# An Antibody Against a Stress-Response A/B Barrel Protein

A strand phenylalanine, with a threonine on one side and an arginine on the other, gives this site its character: a large aromatic ring among neighbors that can form hydrogen bonds and carry charge. It belongs to the target, the stress-response A/B barrel domain-containing protein from Verrucomicrobiaceae. The binder is an antibody Fv, a heavy and a light variable domain. Every structure and every effect on binding described here is computed; nothing has been measured.

Target sequence: MHSYHVYFTPKDGVSDRELLTQVHQFMEGQFGSNLAISYRVLRMTNKASCGDLPDFHLIVDYASEADIQCAFQNMKAHYREEPHAPLMKMVSTFRVAFSKDETPEATL

Starting antibody: VH: EVQLVESGAEVKKPGSSVKVSCMASGGVSDDQYFSWVRQAPGQGLEWMGGILLLNGQTNYAQKFQGRVTITADASTSTVYMELSSLRSEDTAVYYCARYDLDPFFFFFDPVKSVWGQGTTVTVSS VL: QSALTQPASLSGSPGQSITISCSGSSSDIGIFGYISWYQQHPGKAPKLIIYDVNKRPSGVSDRLSGSKSGTTASLTISGLQAEDEADYYCSSDLLGQNWVFGGGTKLTVL

Structure prediction before any mutation:
Amino acid sequence: MHSYHVYFTPKDGVSDRELLTQVHQFMEGQFGSNLAISYRVLRMTNKASCGDLPDFHLIVDYASEADIQCAFQNMKAHYREEPHAPLMKMVSTFRVAFSKDETPEATL
Amino acid sequence: EVQLVESGAEVKKPGSSVKVSCMASGGVSDDQYFSWVRQAPGQGLEWMGGILLLNGQTNYAQKFQGRVTITADASTSTVYMELSSLRSEDTAVYYCARYDLDPFFFFFDPVKSVWGQGTTVTVSS
Amino acid sequence: QSALTQPASLSGSPGQSITISCSGSSSDIGIFGYISWYQQHPGKAPKLIIYDVNKRPSGVSDRLSGSKSGTTASLTISGLQAEDEADYYCSSDLLGQNWVFGGGTKLTVL
């Protein structure tokens, strides 16, 4: 499993509920491409020694690197063709990362 | 048609600072990312950092962390790069470049039909 | 240190085809890095000639093409002309978080 990560924090004056509603609506609209397996939005409830982490974490899971590549191409092809919610206007920061699941598969 | 217009050439002494401007003549939009790239005489291209206009977030190359500051003034459609503690090896042409970015859409479009013409900065004693 | 490796120079005759290589790590050239190529003539700003591995901006000749295999990107120029004499840079950008350039290739025609 391969994942795309977006870490984000709402701008001053943007409520958590307002932002999360738009993030979920955006992500539900994107599954029409049928390439992502699932997504999650996590609230950082305790940052402890990692105080500079953003407040929220979007994780989008894909079966393979090829599926991420295909998803990127599809989204880029449609980015300017349709109106979309300006999610980036609602956040003060963002960070991105990619990961590969290194957890061993369960033994049969 | 959008053009990126940079400020004029600068001659600086070692230990001083320089601030270069980059103005977008056609205005700016929220999803635009402005980068600064420099080129020393006879050398290749080197990315210094960039700024996303939407939220003012900056990213800096590790080599320049602590010496470079990138800022923007959306009301004048102008981006600035300030490099401090200048050395002779900072003598270079400094380019601004623009491309579109939206991480929620996995959107990255490096279609940069326009770079600035470059700003020559000479550091000599 | 450059994360992308290009040959320092190449040469070709008019009408020939030439390929410029760009090698890097899986994180720079793999499926997560957005690969672009720039052409630079002496005294001028770089010009985008290939983006997203193999796409040409409007106004760029179809004699120029890009490809990628594994962790190596390639720029091919067919039907070489004198105007193709320039410096060529590959680059990889990770959503504005890191933008790296190859060391550049000086292409000489004749």

Residues are numbered sequentially along each chain. The phenylalanine is the target's Phe94. Around it lie greasy side chains, among them Tyr4, Val6, Phe26, Phe72, Met88 and Phe98, and a rim of charge formed by Lys76, Arg80 and Lys89. In the starting model, heavy Leu52 and Gln57 touch Phe94, heavy Asp30 pairs with Lys89, and the long third heavy loop, CDR-H3, brings a run of phenylalanines to the surface. Each step below is judged against the incumbent, the best design so far.

## 1. Heavy Asp31, Leu52 and Asp102

Three heavy-chain replacements are made together: Asp31 to Phe in CDR-H1, Leu52 to Ile in CDR-H2, and Asp102 to Phe in CDR-H3. Predicted affinity is essentially unchanged, and the starting design remains the incumbent.

Asp31 and Asp102 each had only slight contact with the target's Tyr79. Phe31 gains little, grazing Ala85 instead, while Phe102 settles against Tyr79 and Arg80. Ile52 keeps the contact with Phe94. Elsewhere, heavy Phe107 reaches Phe98, but light Asp52 loses its salt bridge with Lys76. New aromatic contact and a lost charge pair may offset each other, though the combined step cannot show this.

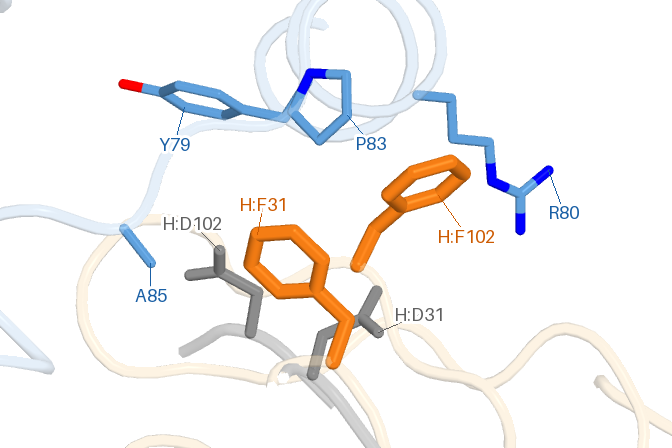
Heavy Asp31 to Phe and Asp102 to Phe near the target's Tyr79, Arg80, Pro83 and Ala85, with old side chains in gray, new ones in orange and target residues in blue. In every panel, a dashed line is a polar contact in that particular model; a bond that most other predictions lack is treated as absent in the text.

## 2. Heavy Asp102 and Asp109, Light Phe32

The next step combines heavy Asp102 to Ile and heavy Asp109 to Glu, both in CDR-H3, with light Phe32 to Tyr in CDR-L1. Predicted affinity rises, and this triple variant becomes the incumbent.

Ile102 now packs against the target's Tyr79, where Asp102 had little hold. At 109, the acid changes partners: Asp109 paired with Arg80, whereas Glu109 pairs with Lys76 and also packs on it. Light Tyr32 retains the contacts of Phe32 with Ile68 and Phe98. Further along CDR-H3, the backbones of Phe105 and Phe106 gain hydrogen bonds to His84 and Tyr4. Heavy Gln57 loses its packing on Phe94, and light Asp52 again loses Lys76. A nonpolar residue facing Tyr79 plausibly helps, but the gain belongs to the three replacements jointly.

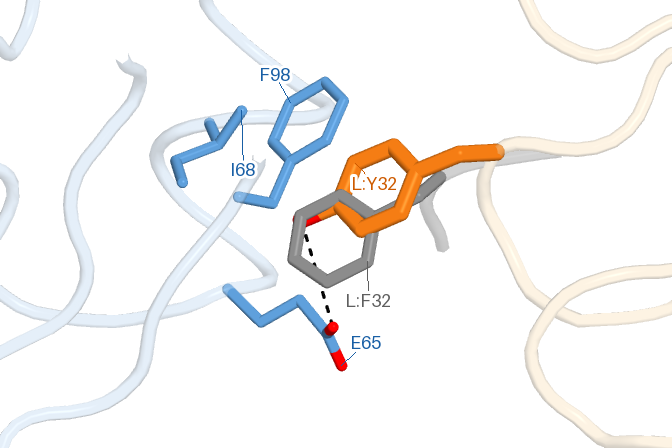
Light Phe32 to Tyr, shown with the target's Glu65, Ile68 and Phe98.

## 3. Heavy Leu54, Gln57 and Phe104

Here Leu54 to His and Gln57 to Glu alter CDR-H2, while Phe104 to Trp alters CDR-H3. The combination is predicted to destabilize the complex severely, so the incumbent stays.

Leu54 packed on the target's Met88 and Lys89. His54 keeps Lys89 and hydrogen-bonds to the backbone of Met88 and Val91, but no longer packs on Met88. Gln57 packed on Thr93 and hydrogen-bonded to the backbone of Phe94; Glu57 exchanges both for a salt bridge with Arg95. Phe104 sat among Phe72, Met75, Lys76 and His84, and of these Trp104 keeps only Lys76, adding Tyr79. Heavy Asp30 and Leu52 also lose packing, on Lys89 and Phe94. The larger tryptophan may fit poorly in the space phenylalanine filled, but the step does not isolate it.

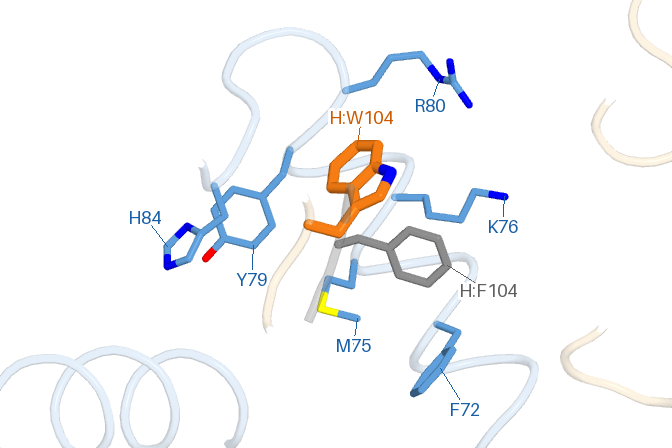
Heavy Phe104 to Trp, with the target's Phe72, Met75, Lys76, Tyr79, Arg80 and His84.

## 4. Heavy Phe105

A single replacement, Phe105 to Leu, falls in the middle of CDR-H3. Predicted affinity is plainly lower, and Phe105 is retained.

Phe105 is in broad contact with the target, packing on Tyr4, Phe26, Met27, Leu58, Val60, Phe72 and Met75, with backbone hydrogen bonds to Tyr4 and His84. Leu105 keeps Tyr4, Phe26, Met27 and Met75 but loses the other three packing contacts and the backbone bond to His84. Light Asp52 regains its salt bridge with Lys76, without rescuing the design. The likely reason is size: leucine is greasy enough, but smaller than the phenylalanine it replaces.

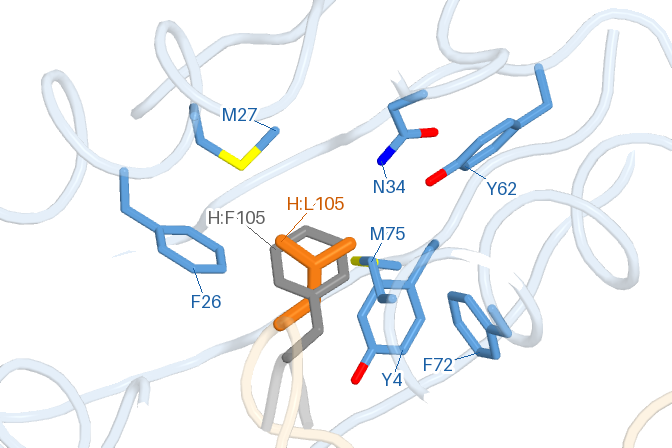
Heavy Phe105 to Leu among the target's Tyr4, Phe26, Met27, Asn34, Tyr62, Phe72 and Met75.

## 5. Heavy Phe106 to Gln

One position along CDR-H3, Phe106 becomes Gln. Predicted affinity falls steeply, and the incumbent is unchanged.

Phe106 packs on the target's Val6, Leu87, Met88, Val91 and Phe94, and its backbone hydrogen-bonds to Tyr4. Gln106 loses all of this and is left with glancing contact at Tyr4, Phe72 and Met75. Heavy Asn55 also loses its hydrogen bond to the backbone of Val91. A polar amide is probably a poor substitute for an aromatic ring in such nonpolar surroundings.

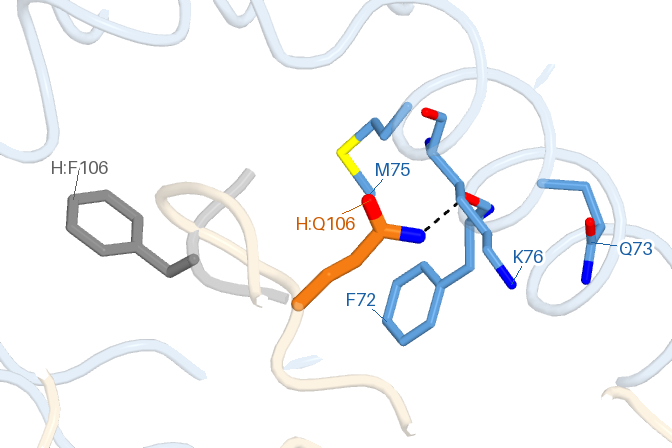
Heavy Phe106 to Gln, with the target's Phe72, Gln73, Met75 and Lys76.

## 6. Heavy Phe106 to Ser

The same residue is now replaced by Ser. Again the complex is predicted to be much less stable, and Phe106 stays in the incumbent.

Unlike Gln106, Ser106 keeps the backbone hydrogen bond to the target's Tyr4 and some packing on Phe94, but contact with Val6, Leu87, Met88 and Val91 disappears. The antibody shifts on the target; heavy Phe105 moves onto Val6 and Leu87, while Ile102 and Pro103 lose Tyr79 and Met88. Serine, like glutamine, lacks phenylalanine's nonpolar bulk, which would account for both results.

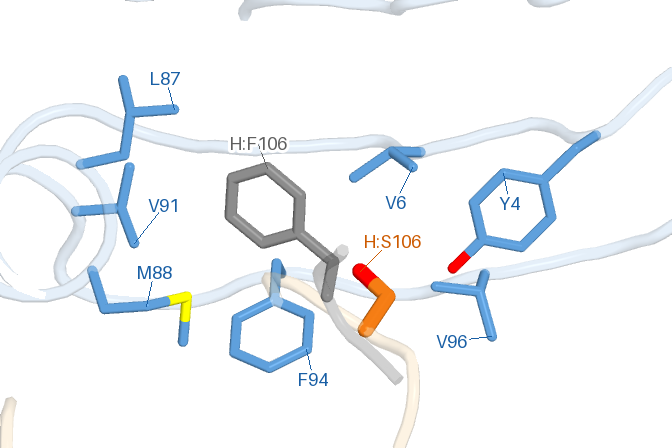
Heavy Phe106 to Ser, with the target's Tyr4, Val6, Leu87, Met88, Val91, Phe94 and Val96.

## 7. Heavy Val28

In CDR-H1, Val28 to Ile adds a little nonpolar bulk. The replacement is predicted to stabilize the complex, and it is carried forward in a new incumbent.

Neither Val28 nor Ile28 has a lasting contact with the target, and no other contact change accompanies the gain. The modelled interface therefore offers no explanation.

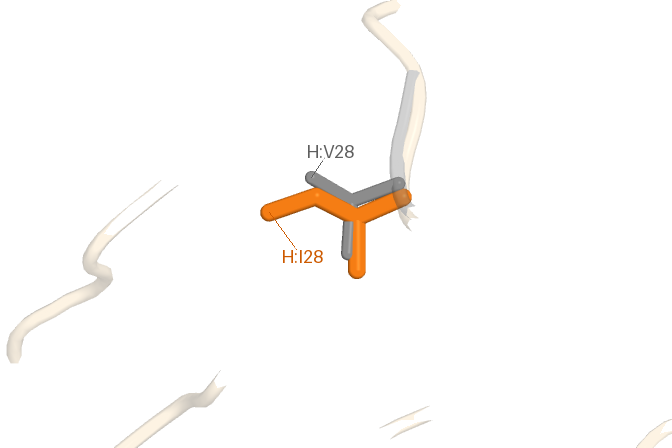
Heavy Val28 to Ile, with no target residue close enough to be drawn.

## 8. Heavy Asp30 and Phe108, Light Tyr32

This step joins heavy Asp30 to Glu in CDR-H1, heavy Phe108 to Ser in CDR-H3, and light Tyr32 to Ser in CDR-L1. Predicted affinity drops heavily, and none of the three is kept.

Asp30 packed on the target's Lys89 and formed a salt bridge with it; Glu30 only brushes it. Phe108 lay on Met88 and Phe94, whereas Ser108 has no stable partner. Light Tyr32 packed on Glu65, Ile68 and Phe98 and hydrogen-bonded to Glu65, but Ser32 merely grazes Phe98. The binding pose moves as well. Two aromatic side chains give way to small polar ones, a probable cost, although no single replacement can be blamed.

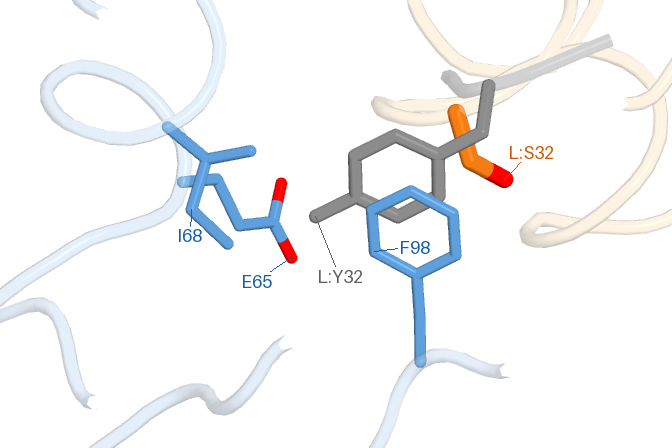
Light Tyr32 to Ser, with the target's Glu65, Ile68 and Phe98.

## 9. Heavy Leu54

Leu54 to Met exchanges one nonpolar side chain in CDR-H2 for another. Predicted affinity holds level, and the incumbent keeps leucine.

Met54 preserves the packing on the target's Met88 and Lys89 and adds Ala85. Light Tyr32 loses its hydrogen bond to Glu65. The similar character of the two side chains fits the flat result.

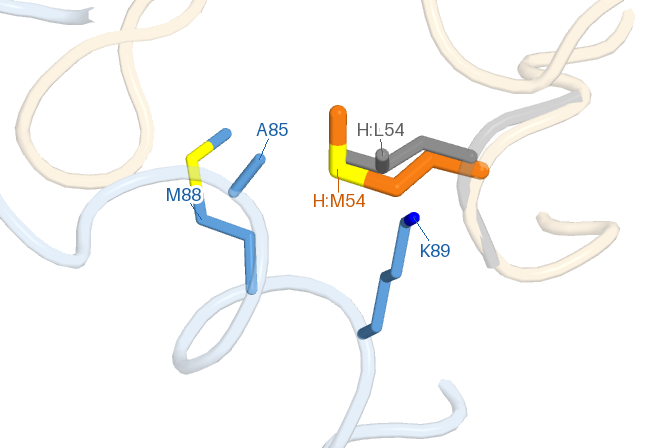
Heavy Leu54 to Met, with the target's Ala85, Met88 and Lys89.

## 10. Heavy Phe104 to Tyr

In CDR-H3, Phe104 to Tyr keeps the aromatic ring and adds a hydroxyl. Predicted affinity is lower, by a clear but not drastic margin, and phenylalanine remains.

Tyr104 packs on the same target residues as before: Phe72, Met75, Lys76 and His84. Losses appear elsewhere, with heavy Phe107 leaving Tyr4 and light Gln97 leaving Arg95. Light Tyr32 also loses its bond to Glu65, as it did in the previous step without any predicted penalty. The added polarity may be unwelcome here, but the local contacts do not prove it.

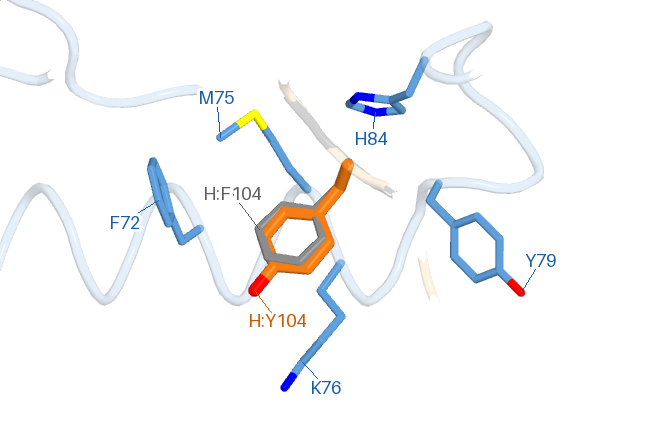
Heavy Phe104 to Tyr, with the target's Phe72, Met75, Lys76, Tyr79 and His84.

## 11. Heavy Asn55

Asn55 to Ser shortens a polar side chain in CDR-H2. The complex is predicted to be strongly destabilized, and asparagine is retained.

Asn55 hydrogen-bonds to the backbone of the target's Val91. Ser55 makes no such bond, only faint contact with Lys11, Met88, Val91, Ser92 and Phe94. Heavy Phe108 also loses its packing on Phe94. As this replacement stands alone, losing the longer amide side chain is the likely source of the penalty.

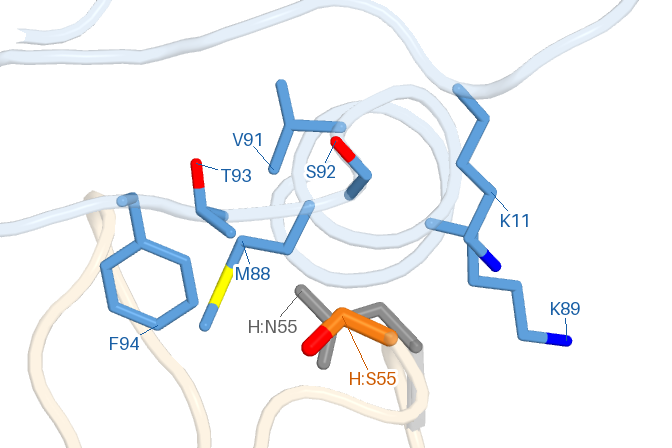
Heavy Asn55 to Ser, with the target's Lys11, Met88, Lys89, Val91, Ser92, Thr93 and Phe94.

## 12. Heavy Phe104 to Met

Phe104 now becomes Met, nonpolar but not aromatic. Predicted affinity is far lower, and the incumbent stands.

Met104 still packs on the target's Met75, Lys76 and His84 and adds Tyr79, but loses Phe72. Nearby, heavy Asp30 loses its packing on Lys89, Asn55 its bond to the backbone of Val91, and Ile102 its contact with Lys76. Greasiness alone seems insufficient at 104; the aromatic ring probably matters too.

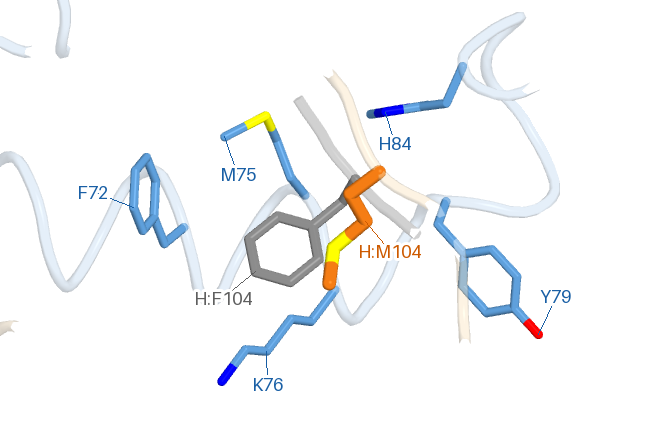
Heavy Phe104 to Met, with the target's Phe72, Met75, Lys76, Tyr79 and His84.

## 13. Heavy Asn55 and Glu109, Light Leu95

Three replacements arrive together: heavy Asn55 to Asp in CDR-H2, heavy Glu109 to Asp in CDR-H3, and light Leu95 to Gln in CDR-L3. The result is a large predicted loss of affinity, and all three are dropped.

Asp55 gives up the bond to the target's Val91 backbone and packs on Thr93. Asp109 leaves Lys76 for Arg80, the partner it had in the starting design. Light Gln95 moves from Val96 to Phe98. The pose shifts, and heavy Asp30 exchanges Lys89 for Lys11. Losing the asparagine amide may contribute, as serine at 55 also fared badly, but the shares cannot be separated.

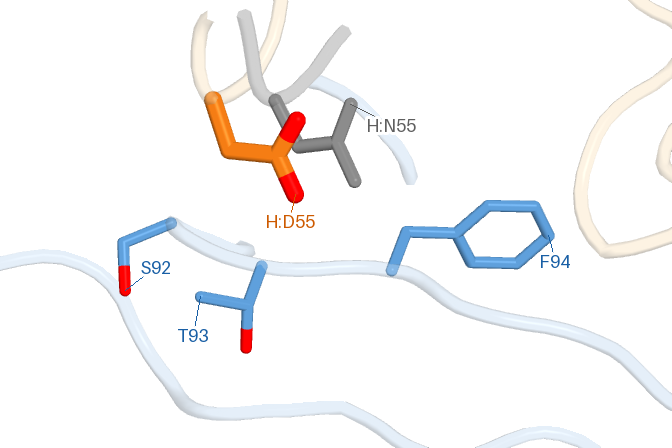
Heavy Asn55 to Asp, with the target's Ser92, Thr93 and Phe94.

## 14. Heavy Phe108

Phe108 to Leu replaces an aromatic side chain in CDR-H3 with a smaller nonpolar one. Predicted affinity rises, and the design with Leu108 becomes the incumbent.

Phe108 packed on the target's Met88 and Phe94; Leu108 keeps only Phe94. The backbone of heavy Phe107 gains a hydrogen bond to Tyr4, while its packing there is lost, and light Tyr32 lets go of Glu65 and Ile68. With contacts both won and lost, the interface does not clearly explain the gain.

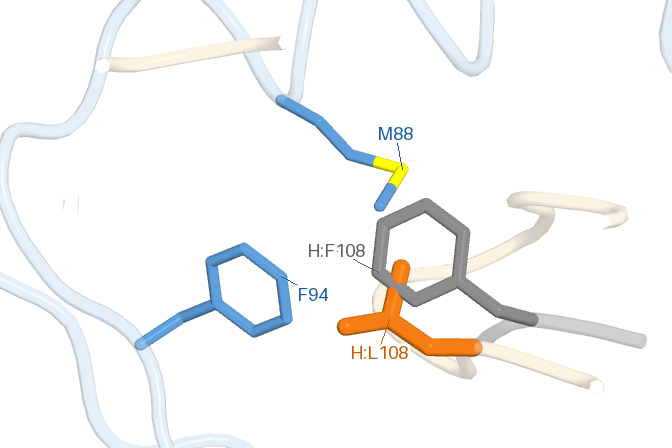
Heavy Phe108 to Leu, with the target's Met88 and Phe94.

## The Best Design

The last incumbent is the best design overall, with a predicted affinity far above that of the start. It carries heavy Ile28, Ile102, Leu108 and Glu109, and light Tyr32.

Final antibody: VH: EVQLVESGAEVKKPGSSVKVSCMASGGISDDQYFSWVRQAPGQGLEWMGGILLLNGQTNYAQKFQGRVTITADASTSTVYMELSSLRSEDTAVYYCARYDLIPFFFFLEPVKSVWGQGTTVTVSS VL: QSALTQPASLSGSPGQSITISCSGSSSDIGIYGYISWYQQHPGKAPKLIIYDVNKRPSGVSDRLSGSKSGTTASLTISGLQAEDEADYYCSSDLLGQNWVFGGGTKLTVL

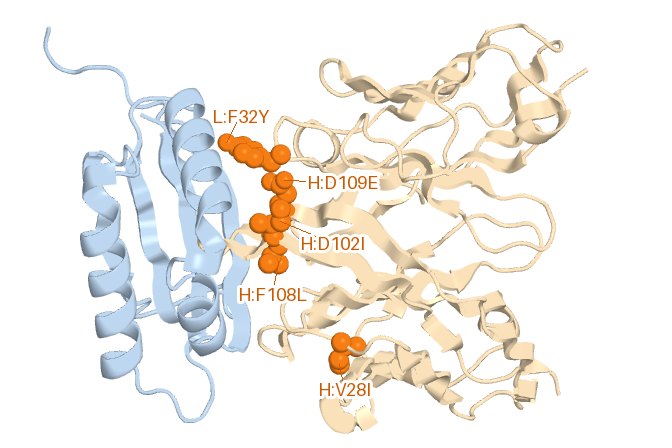
The whole final complex, with the target in pale blue, the binder in pale orange and the side chains that differ from the start as orange spheres.

## What This Target Wants from a Binder

The predictions favor a CDR-H3 that presents large nonpolar side chains to the target's greasy surface. Phe104, Phe105 and Phe106 carry its center. At 104, Tyr and Met both lower predicted affinity on their own, and Trp appears in a combination that fails; at 105, even Leu costs affinity; at 106, polar Gln and Ser are both severely penalized. Position 108 is different: Leu is predicted to do better than Phe, while Ser appears only within a losing combination.

CDR-H2 calls for more precise polarity. Asn55, bonded to the backbone of Val91, is best left alone, and Gln57 is worth keeping beside Thr93 and Phe94, though its only replacement was tested in company. Position 54 accepts Leu or Met equally.

Around the rim, acids suit the target's lysines: heavy Asp30 faces Lys89 and heavy Glu109 faces Lys76. Their length may matter, but those replacements were never tested alone. The same caution applies to heavy Ile102 against Tyr79 and to light Tyr32 near Phe98. The salt bridge from light Asp52 to Lys76 is a poor guide, since it vanishes in a better design and returns in worse ones. Heavy Ile28 is a reminder that a predicted gain can come from a residue that never touches the target. Above all, the predictions advise against putting small or polar side chains where the phenylalanines at 104 to 106 meet the target.